# Mutating a minibinder against Cas4

The target is the CRISPR-associated exonuclease Cas4 from the TACK group.

Target sequence: MEQEFITPIHVRDYIFCPALFYHKYVVGLLEPRTEIMLEGSREYLRDESRWMERKTLLNERRIKADRMLFSYPLTSKRYRIHGIADTIFWVNHKMNILEIKYGRSIGPFRDHLYQAAAYALMAEEEFSQPAYKIILFYKTHRKWIERRFTIQLRAYLVKVLERIWEILEGRTIPEPKPKAPCTSCWYRRFCYP

Starting binder: MTLIELYFEIMDNVDVAPSKNIEKVKELKEKLKEFYKSGSGNLSDEEYEDMLEVIEERLEELQ

Backbone model:
């Protein structure tokens, strides 16, 4: 039986490199993890003060939301993607996505952008209205980055989801990216014989 | 050429499956500038700068 749903992390990894995506999810090669990496993943659990932090963050930005949802589960049967959105909020009936990044590194902007855009796409299906803005908040740096969820971005994301499923369902094997993004990639050893 | 078509061409040739052909990437840069100058596609200043940044990053990688 094939995989029924992907997550926004699958989208992030595909945008980073389709070959990395292939090795990780189709071949099933697992990068060896350190305790530091695992500990970072565990830091987000069970903190009601984080719920209040999100309200405080919006207030600091002088955002008067008509409605707010936190840690909200989303499922798109159409695109076979599901996940938990950090924050969904409305200003003047316009729907916005806020994704909070807790890591020390800002990381590659585009893979974070498309990861967050996946939540926007799912929310559009859930609430039957267009998403307006995607916001990435890098907590360690207190950096707030906004982008419009444009027709172009949405259309490309839909194409990315199609390509992801083509790979997962065995119809496509992606080619490796150029060397520049490969310097820290554990999977490069499988791309360069 | 529509804005969506240009966006796909840039992202496909610069980010996801980037072209190693520097002349192709330079061509896409000029197409983007021409499209922005024309005003016909409703390309916002913010979107233009984002797309240009993606192209410039690729050009630096190819040097």
């Amino acid at each position: 039986m094939e995989q029924e749903f992907i997550t926004p992390i699958h989208v992030r990894d595909y945008i980073f490199c389709p070959a990395l995506f292939y090795h990780k999810y189709v071949v099933g090669l697992l990068e060896p993890r350190t305790e530091i990496m695992l500990e970072g993943s565990r830091e987000y659990l069970r903190d009601e003060s984080r719920w209040m932090e999100r309200k405080t963050l919006l207030n600091e930005r002088r955002i008067k939301a008509d409605r707010m949802l936190f840690s909200y589960p989303l499922t798109s049967k159409r695109y076979r993607i599901h996940g938990i959105a950090d924050t969904i909020f409305w200003v003047n009936h316009k729907m916005n996505i806020l994704e909070i990044k807790y890591g020390r590194s800002i990381g590659p902007f585009r893979d974070h952008l498309y990861q967050a855009a996946a939540y926007a796409l799912m929310a559009e299906e859930e609430f039957s209205q267009p998403a307006y803005k995607i916001i990435l908040f890098y907590k360690t740096h207190r950096k707030w980055i906004e982008r419009r969820f444009t027709i172009q971005l949405r259309a490309y994301l839909v194409k990315v989801l199609e390509r992801i499923w083509e790979i997962l369902e065995g119809r496509t094997i992606p080619e490796p990216k150029p060397k520049a993004p490969c310097t820290s990639c554990w999977y490069r050893r499988f791309c360069y014989p | 050429m529509t804005l969506i078509e240009l966006y796909f061409e840039i992202m496909d040739n610069v980010d996801v499956a980037p072209s190693k052909n520097i002349e192709k990437v330079k061509e896409l840069k000029e197409k983007l500038k021409e499209f922005y100058k024309s005003g016909s596609g409703n390309l916002s200043d913010e979107e233009y700068e984002d797309m240009l940044e993606v192209i410039e990053e690729r050009l630096e990688e190819l040097q």

Every structure here is a prediction, and every verdict on binding is computed from those modelled interfaces rather than measured.

## 1. M11F and E47L

The starting binder is our first reference. Its Met11, in helix 1, rests on target Tyr156, while its Glu47, in helix 3, hydrogen-bonds to target Thr150. Introducing M11F and E47L sharply lowers predicted affinity. The variant has no reliable docking position, so I can't separate the bulkier ring from the lost polar group.

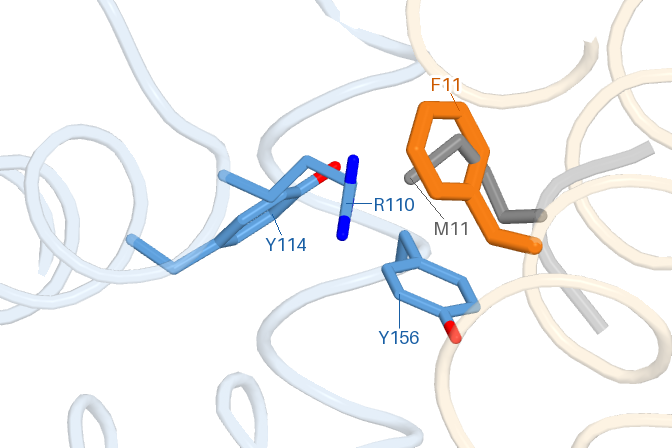
M11F beside target Arg110, Tyr114 and Tyr156, with the old side chain gray, the new one orange and target residues blue. Throughout, dashed lines are the polar contacts of just the one model drawn; the text goes by what most predictions agree on, which may be fewer bonds.

## 2. D12N and P18K

Binder Asp12, in helix 1, hydrogen-bonds to target Tyr156 and pairs with Arg163. The binder's loop residue Pro18 lies against target Lys177 and Pro178. With D12N and P18K, modelled binding is far weaker than the reference's. No convincing complex emerges. Removing an acid and adding a base both seem ill-suited to these positively charged neighbours.

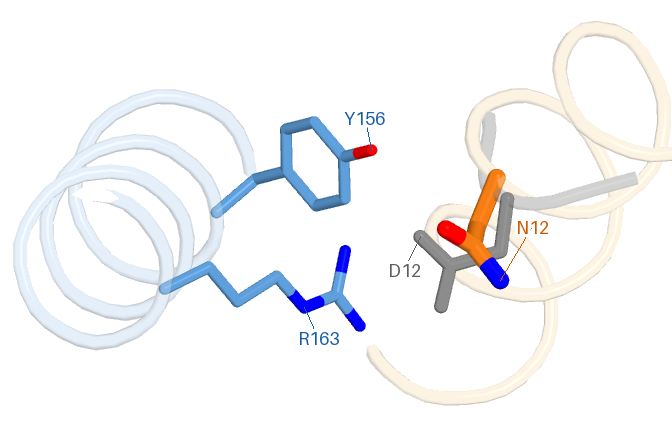
D12N, laid onto the earlier design's pose, with target Tyr156 and Arg163.

## 3. L3N and E61V

Binder Leu3, early in helix 1, touches target Gln152, and binder Glu61, late in helix 3, touches target Ala180. I'd call L3N with E61V a loser for predicted binding. The placement is uncertain, and either mutation could be responsible.

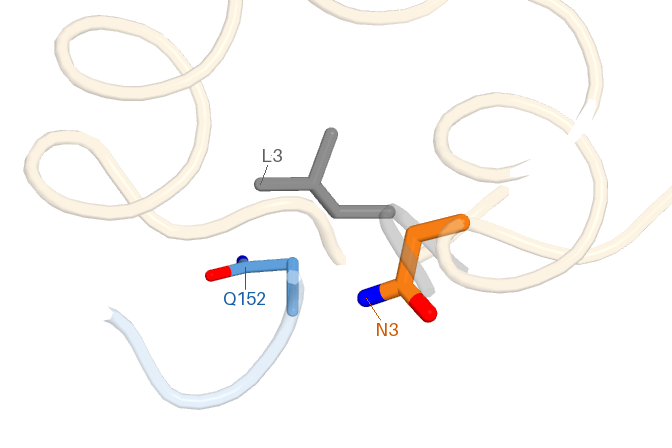
L3N with target Gln152.

## 4. D12W

This variant changes only binder Asp12, the partner of target Tyr156 and Arg163. Introducing D12W greatly reduces computed affinity. There is no trustworthy pose to inspect, but tryptophan can't keep the salt bridge and may be too large here.

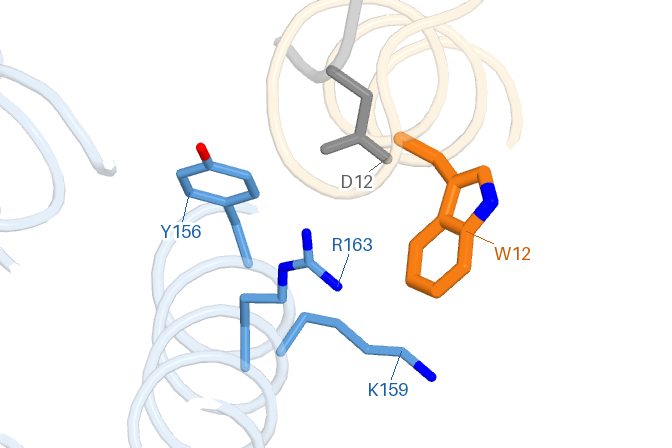
D12W with target Tyr156, Lys159 and Arg163.

## 5. I4V and D12V

Binder Ile4, in helix 1, sits against target Ile151 and Gln152, and I4V shortens it. D12V replaces the binder acid facing target Arg163. The variant is predicted to bind much more weakly than the reference, and it doesn't dock convincingly. I suspect position 12, since every replacement there has accompanied a large loss, though I4V isn't tested alone.

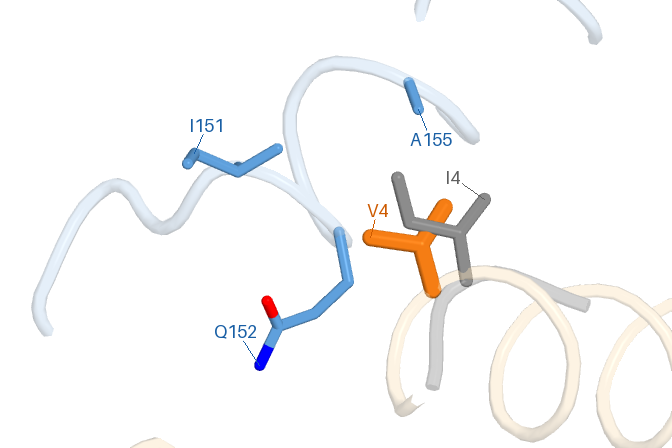
I4V with target Ile151, Gln152 and Ala155.

## 6. D15G and P18K

Binder Asp15, in helix 1, forms salt bridges with target Arg110 and Lys177, and binder Pro18 leans on that lysine and Pro178. I'd call D15G with P18K a heavy loser in the prediction. The binder finds no dependable position. Glycine removes the charge and may loosen the helix, while the new lysine could be repelled.

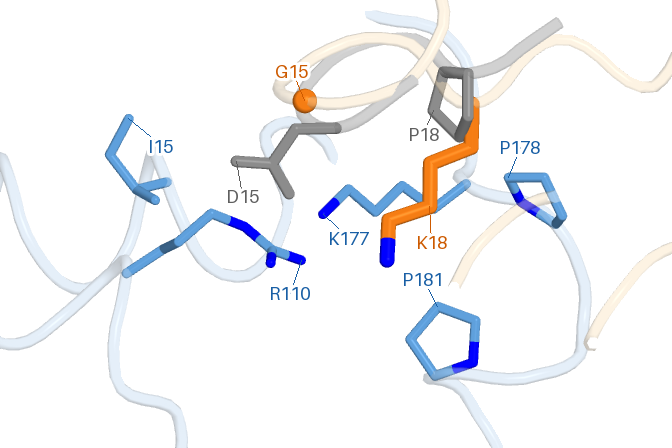
D15G and P18K, laid onto the earlier design's pose, with target Arg110, Lys177 and Pro178.

## 7. F8Y

Binder Phe8, in helix 1, lies across target Ala155, Tyr156 and Lys159. Introducing F8Y lowers expected affinity drastically. The modelled docking becomes unreliable after adding just a hydroxyl, which perhaps lacks room or a partner.

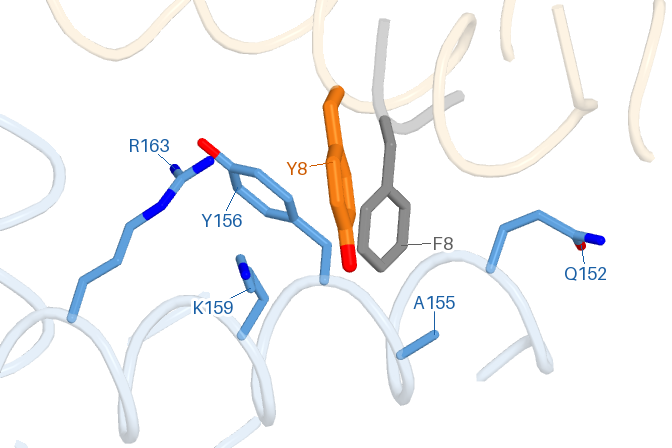
F8Y with target Ala155, Tyr156 and Lys159.

## 8. I4T and V14A

Binder Ile4 contacts target Ile151 and Gln152, whereas binder Val14, also in helix 1, has no consistent partner. With I4T and V14A, predicted binding is far stronger, and this variant becomes the reference.

Binder Thr4 only grazes target Ile151, Gln152 and Ala155, and binder Ala14 still makes no lasting contact. Elsewhere, binder Asp15 and Glu61 reach target Lys179, and Glu61 hydrogen-bonds to the target backbone at Ala180. Alanine's helix preference might help seat the binder, but the local contacts don't explain the gain or apportion it.

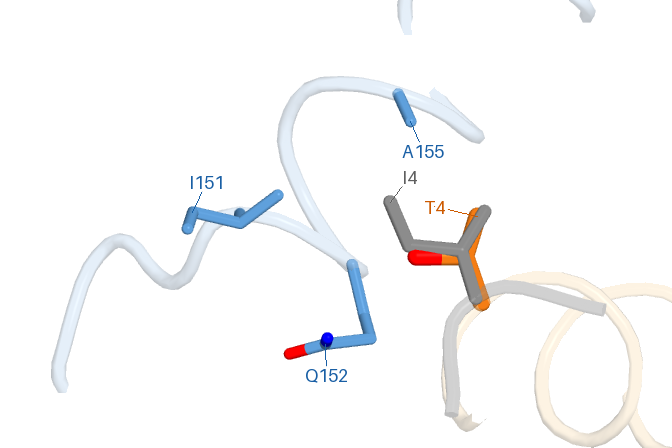
I4T with target Ile151, Gln152 and Ala155.

## 9. Y7F

Binder Tyr7, in helix 1, hydrogen-bonds to target Tyr114 and nestles against Gln152, Leu153 and Tyr156. I'd call Y7F a loser for modelled binding. The ring keeps target Gln152 and Tyr156 but loses Leu153 and the hydrogen bond. The hydroxyl probably anchors it in place.

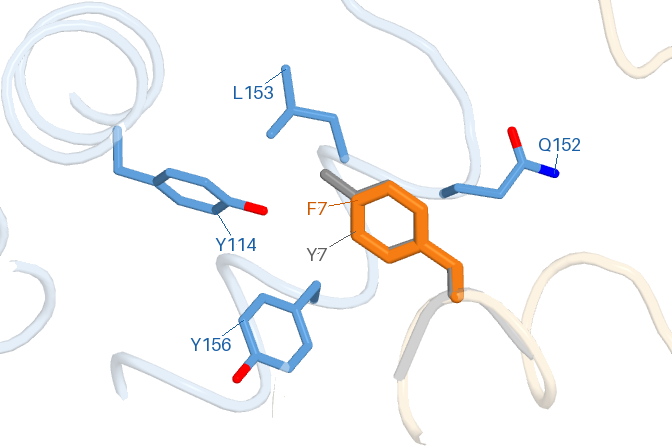
Y7F with target Tyr114, Gln152, Leu153 and Tyr156.

## 10. V16L and N21D

Binder Val16, in helix 1, meets target Tyr14, Pro18 and Tyr156, while binder Asn21, in the loop, has no regular contact. Introducing V16L and N21D raises predicted affinity, so both pass into the reference.

Binder Leu16 keeps those partners and adds target Ile15, although binder Glu61 lets go of target Ala180. Leucine plausibly fills this hydrophobic patch better. Binder Asp21 has no steady partner, but its charge could also help near a basic surface.

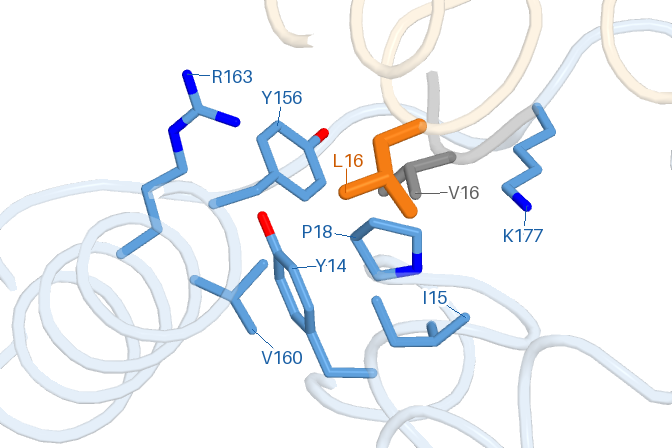
V16L with target Tyr14, Ile15, Pro18 and Tyr156.

## 11. L3N

Here binder Leu3, which touches target Gln152, is changed alone. The L3N variant is computed to bind more weakly than the reference. Asparagine still reaches Gln152, but binder Tyr7 loses target Leu153 and binder Glu47 loses its hydrogen bond to target Thr150. New helix 3 salt bridges to target Arg147 and Arg148 apparently don't compensate. Leucine may steady this end of the helix better.

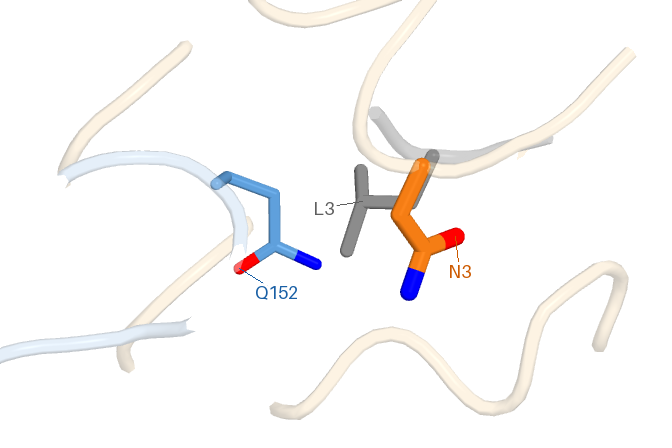
L3N with target Gln152.

## 12. D15Q and L16E

Binder Asp15 pairs with target Arg110 and Lys177, and binder Leu16 occupies the patch around target Tyr14 and Ile15. I'd call D15Q with L16E a major loser for predicted binding.

Binder Gln15 makes backbone-involving hydrogen bonds but neither salt bridge. Binder Glu16 bonds to target Tyr14, Tyr156 and Arg163 while abandoning Ile15 and Pro18. These new polar contacts probably can't repay the lost charge pairs and the cost of taking a carboxylate out of water.

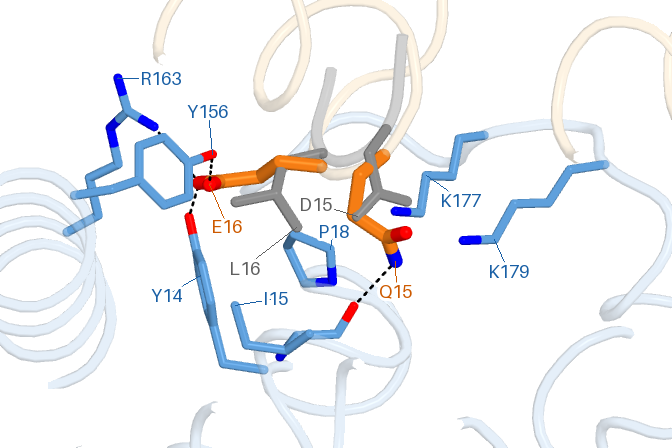
L16E and D15Q with target Tyr14, Ile15, Tyr156, Arg163 and Lys177.

## 13. V54A

Binder Val54, in helix 3, presses on target Arg110. Introducing V54A improves computed affinity, making this the reference. Alanine scarcely brushes the arginine, and binder Glu47 gains a hydrogen bond to target Gln152. My guess is that the smaller, more helix-friendly residue lets helix 3 settle better.

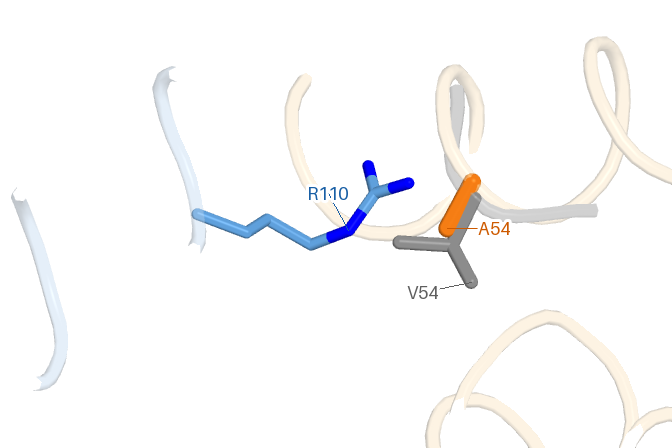
V54A with target Arg110.

## 14. R58A

Binder Arg58, in helix 3, hydrogen-bonds to the target backbone at Pro178. The R58A variant is expected to bind far more weakly than the reference. Alanine merely skims target Lys179, and binder Asp50 loses its packing against target Arg147. The arginine likely tethers helix 3 to the target loop.

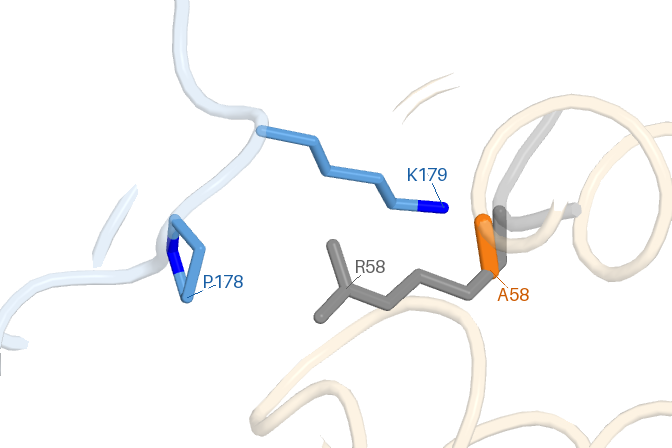
R58A with target Pro178 and Lys179.

## 15. D15L

Binder Asp15 bridges target Arg110 and Lys177. I'd call D15L a loser for modelled binding. Leucine packs against target Arg110 and Tyr114, and binder Asp50 picks up a salt bridge to Arg110, but position 15 loses both of its own. Hydrophobic contact seems an incomplete substitute for charge here.

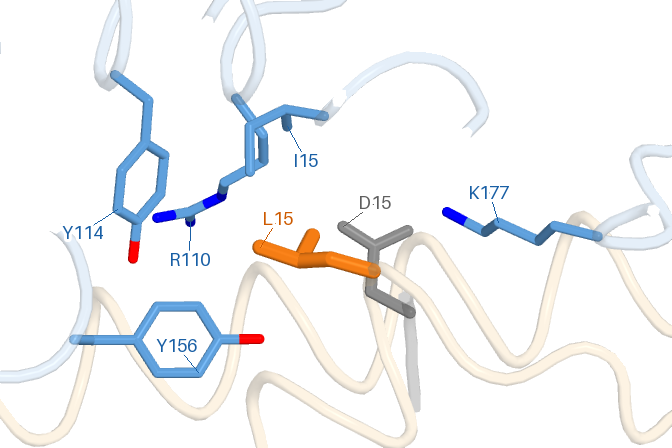
D15L with target Arg110, Tyr114 and Lys177.

## 16. D15Q and L62D

Binder Asp15 holds the same basic pair, while binder Leu62, at the end of helix 3, has no stable target contact. Introducing D15Q and L62D lowers predicted affinity steeply. Binder Gln15 stays beside target Arg110 without a salt bridge, binder Asp62 hardly reaches target Lys179, and binder Glu47 leaves target Gln152. This fits a need for an acid at 15, though L62D may add to the loss.

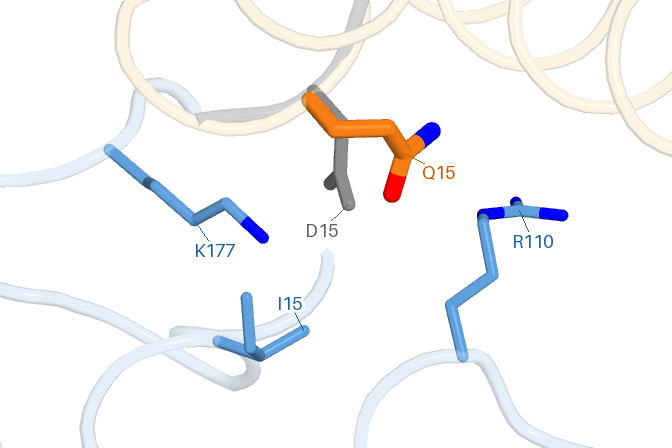
D15Q with target Ile15, Arg110 and Lys177.

## 17. R58M and L62S

Binder Arg58 donates a hydrogen bond to the backbone of target Pro178, and binder Leu62 has no settled partner. With R58M and L62S, computed binding is much weaker than the reference's. Neither new residue holds the target, the binder shifts, and its Leu16 slips off target Ile15 and Tyr156. Methionine offers length but no donor, which again points to the arginine's hydrogen bond, although L62S could contribute.

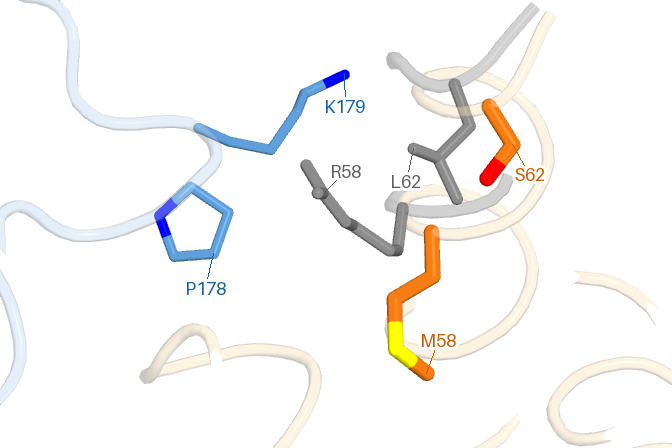
R58M and L62S with target Pro178 and Lys179.

## 18. P18A and E47Q

Binder Pro18 rests on target Lys177 and Pro178, and binder Glu47 hydrogen-bonds to target Thr150 and Gln152. I'd call P18A with E47Q a big loser for predicted binding. Both positions disengage, the binder moves, and its Asp15 loses target Lys177. A floppier loop or a weaker hydrogen-bond acceptor could each explain that.

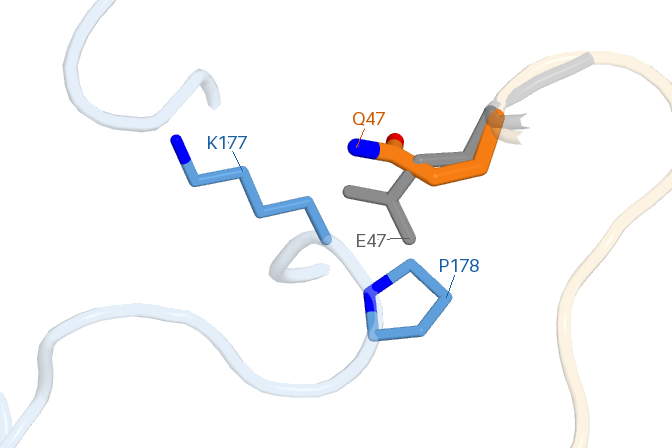
E47Q, with the old binder laid onto the new pose and target Lys177 and Pro178 drawn.

## What the target wants

The best design is variant 13, carrying I4T, V14A, V16L, N21D and V54A. Its interface is confidently modelled, and its predicted binding is far stronger than the start's.

Final binder: MTLTELYFEIMDNADLAPSKDIEKVKELKEKLKEFYKSGSGNLSDEEYEDMLEAIEERLEELQ

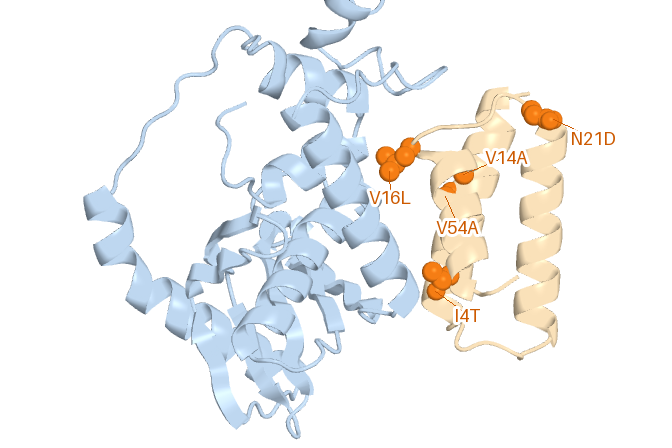
The final complex, with the target pale blue, the binder pale orange and side chains that differ from the start as orange spheres.

The predictions favor a largely hydrophobic helix 1 face around target Tyr156. On the binder, that means Phe8 without a hydroxyl, Tyr7 with one to reach target Tyr114, and Leu3 against target Gln152. Binder Leu16 and Met11 complete the face, though neither is tested alone.

The surrounding basic residues favor acids: binder Asp12 for target Arg163, and binder Asp15 for target Arg110 and Lys177. Binder Asp50 and Glu57 also pair with target arginines but remain untested. On helix 3, the predictions prefer a small residue at 54 and arginine at 58, reaching the target backbone. Binder Pro18 and Glu47 look worth keeping, and Thr4 with Ala14 worth retaining together, on the evidence of paired mutations.

The models argue against neutralizing binder positions 12 or 15, removing the donor at 58, and probably putting charge into the hydrophobic patch at 16.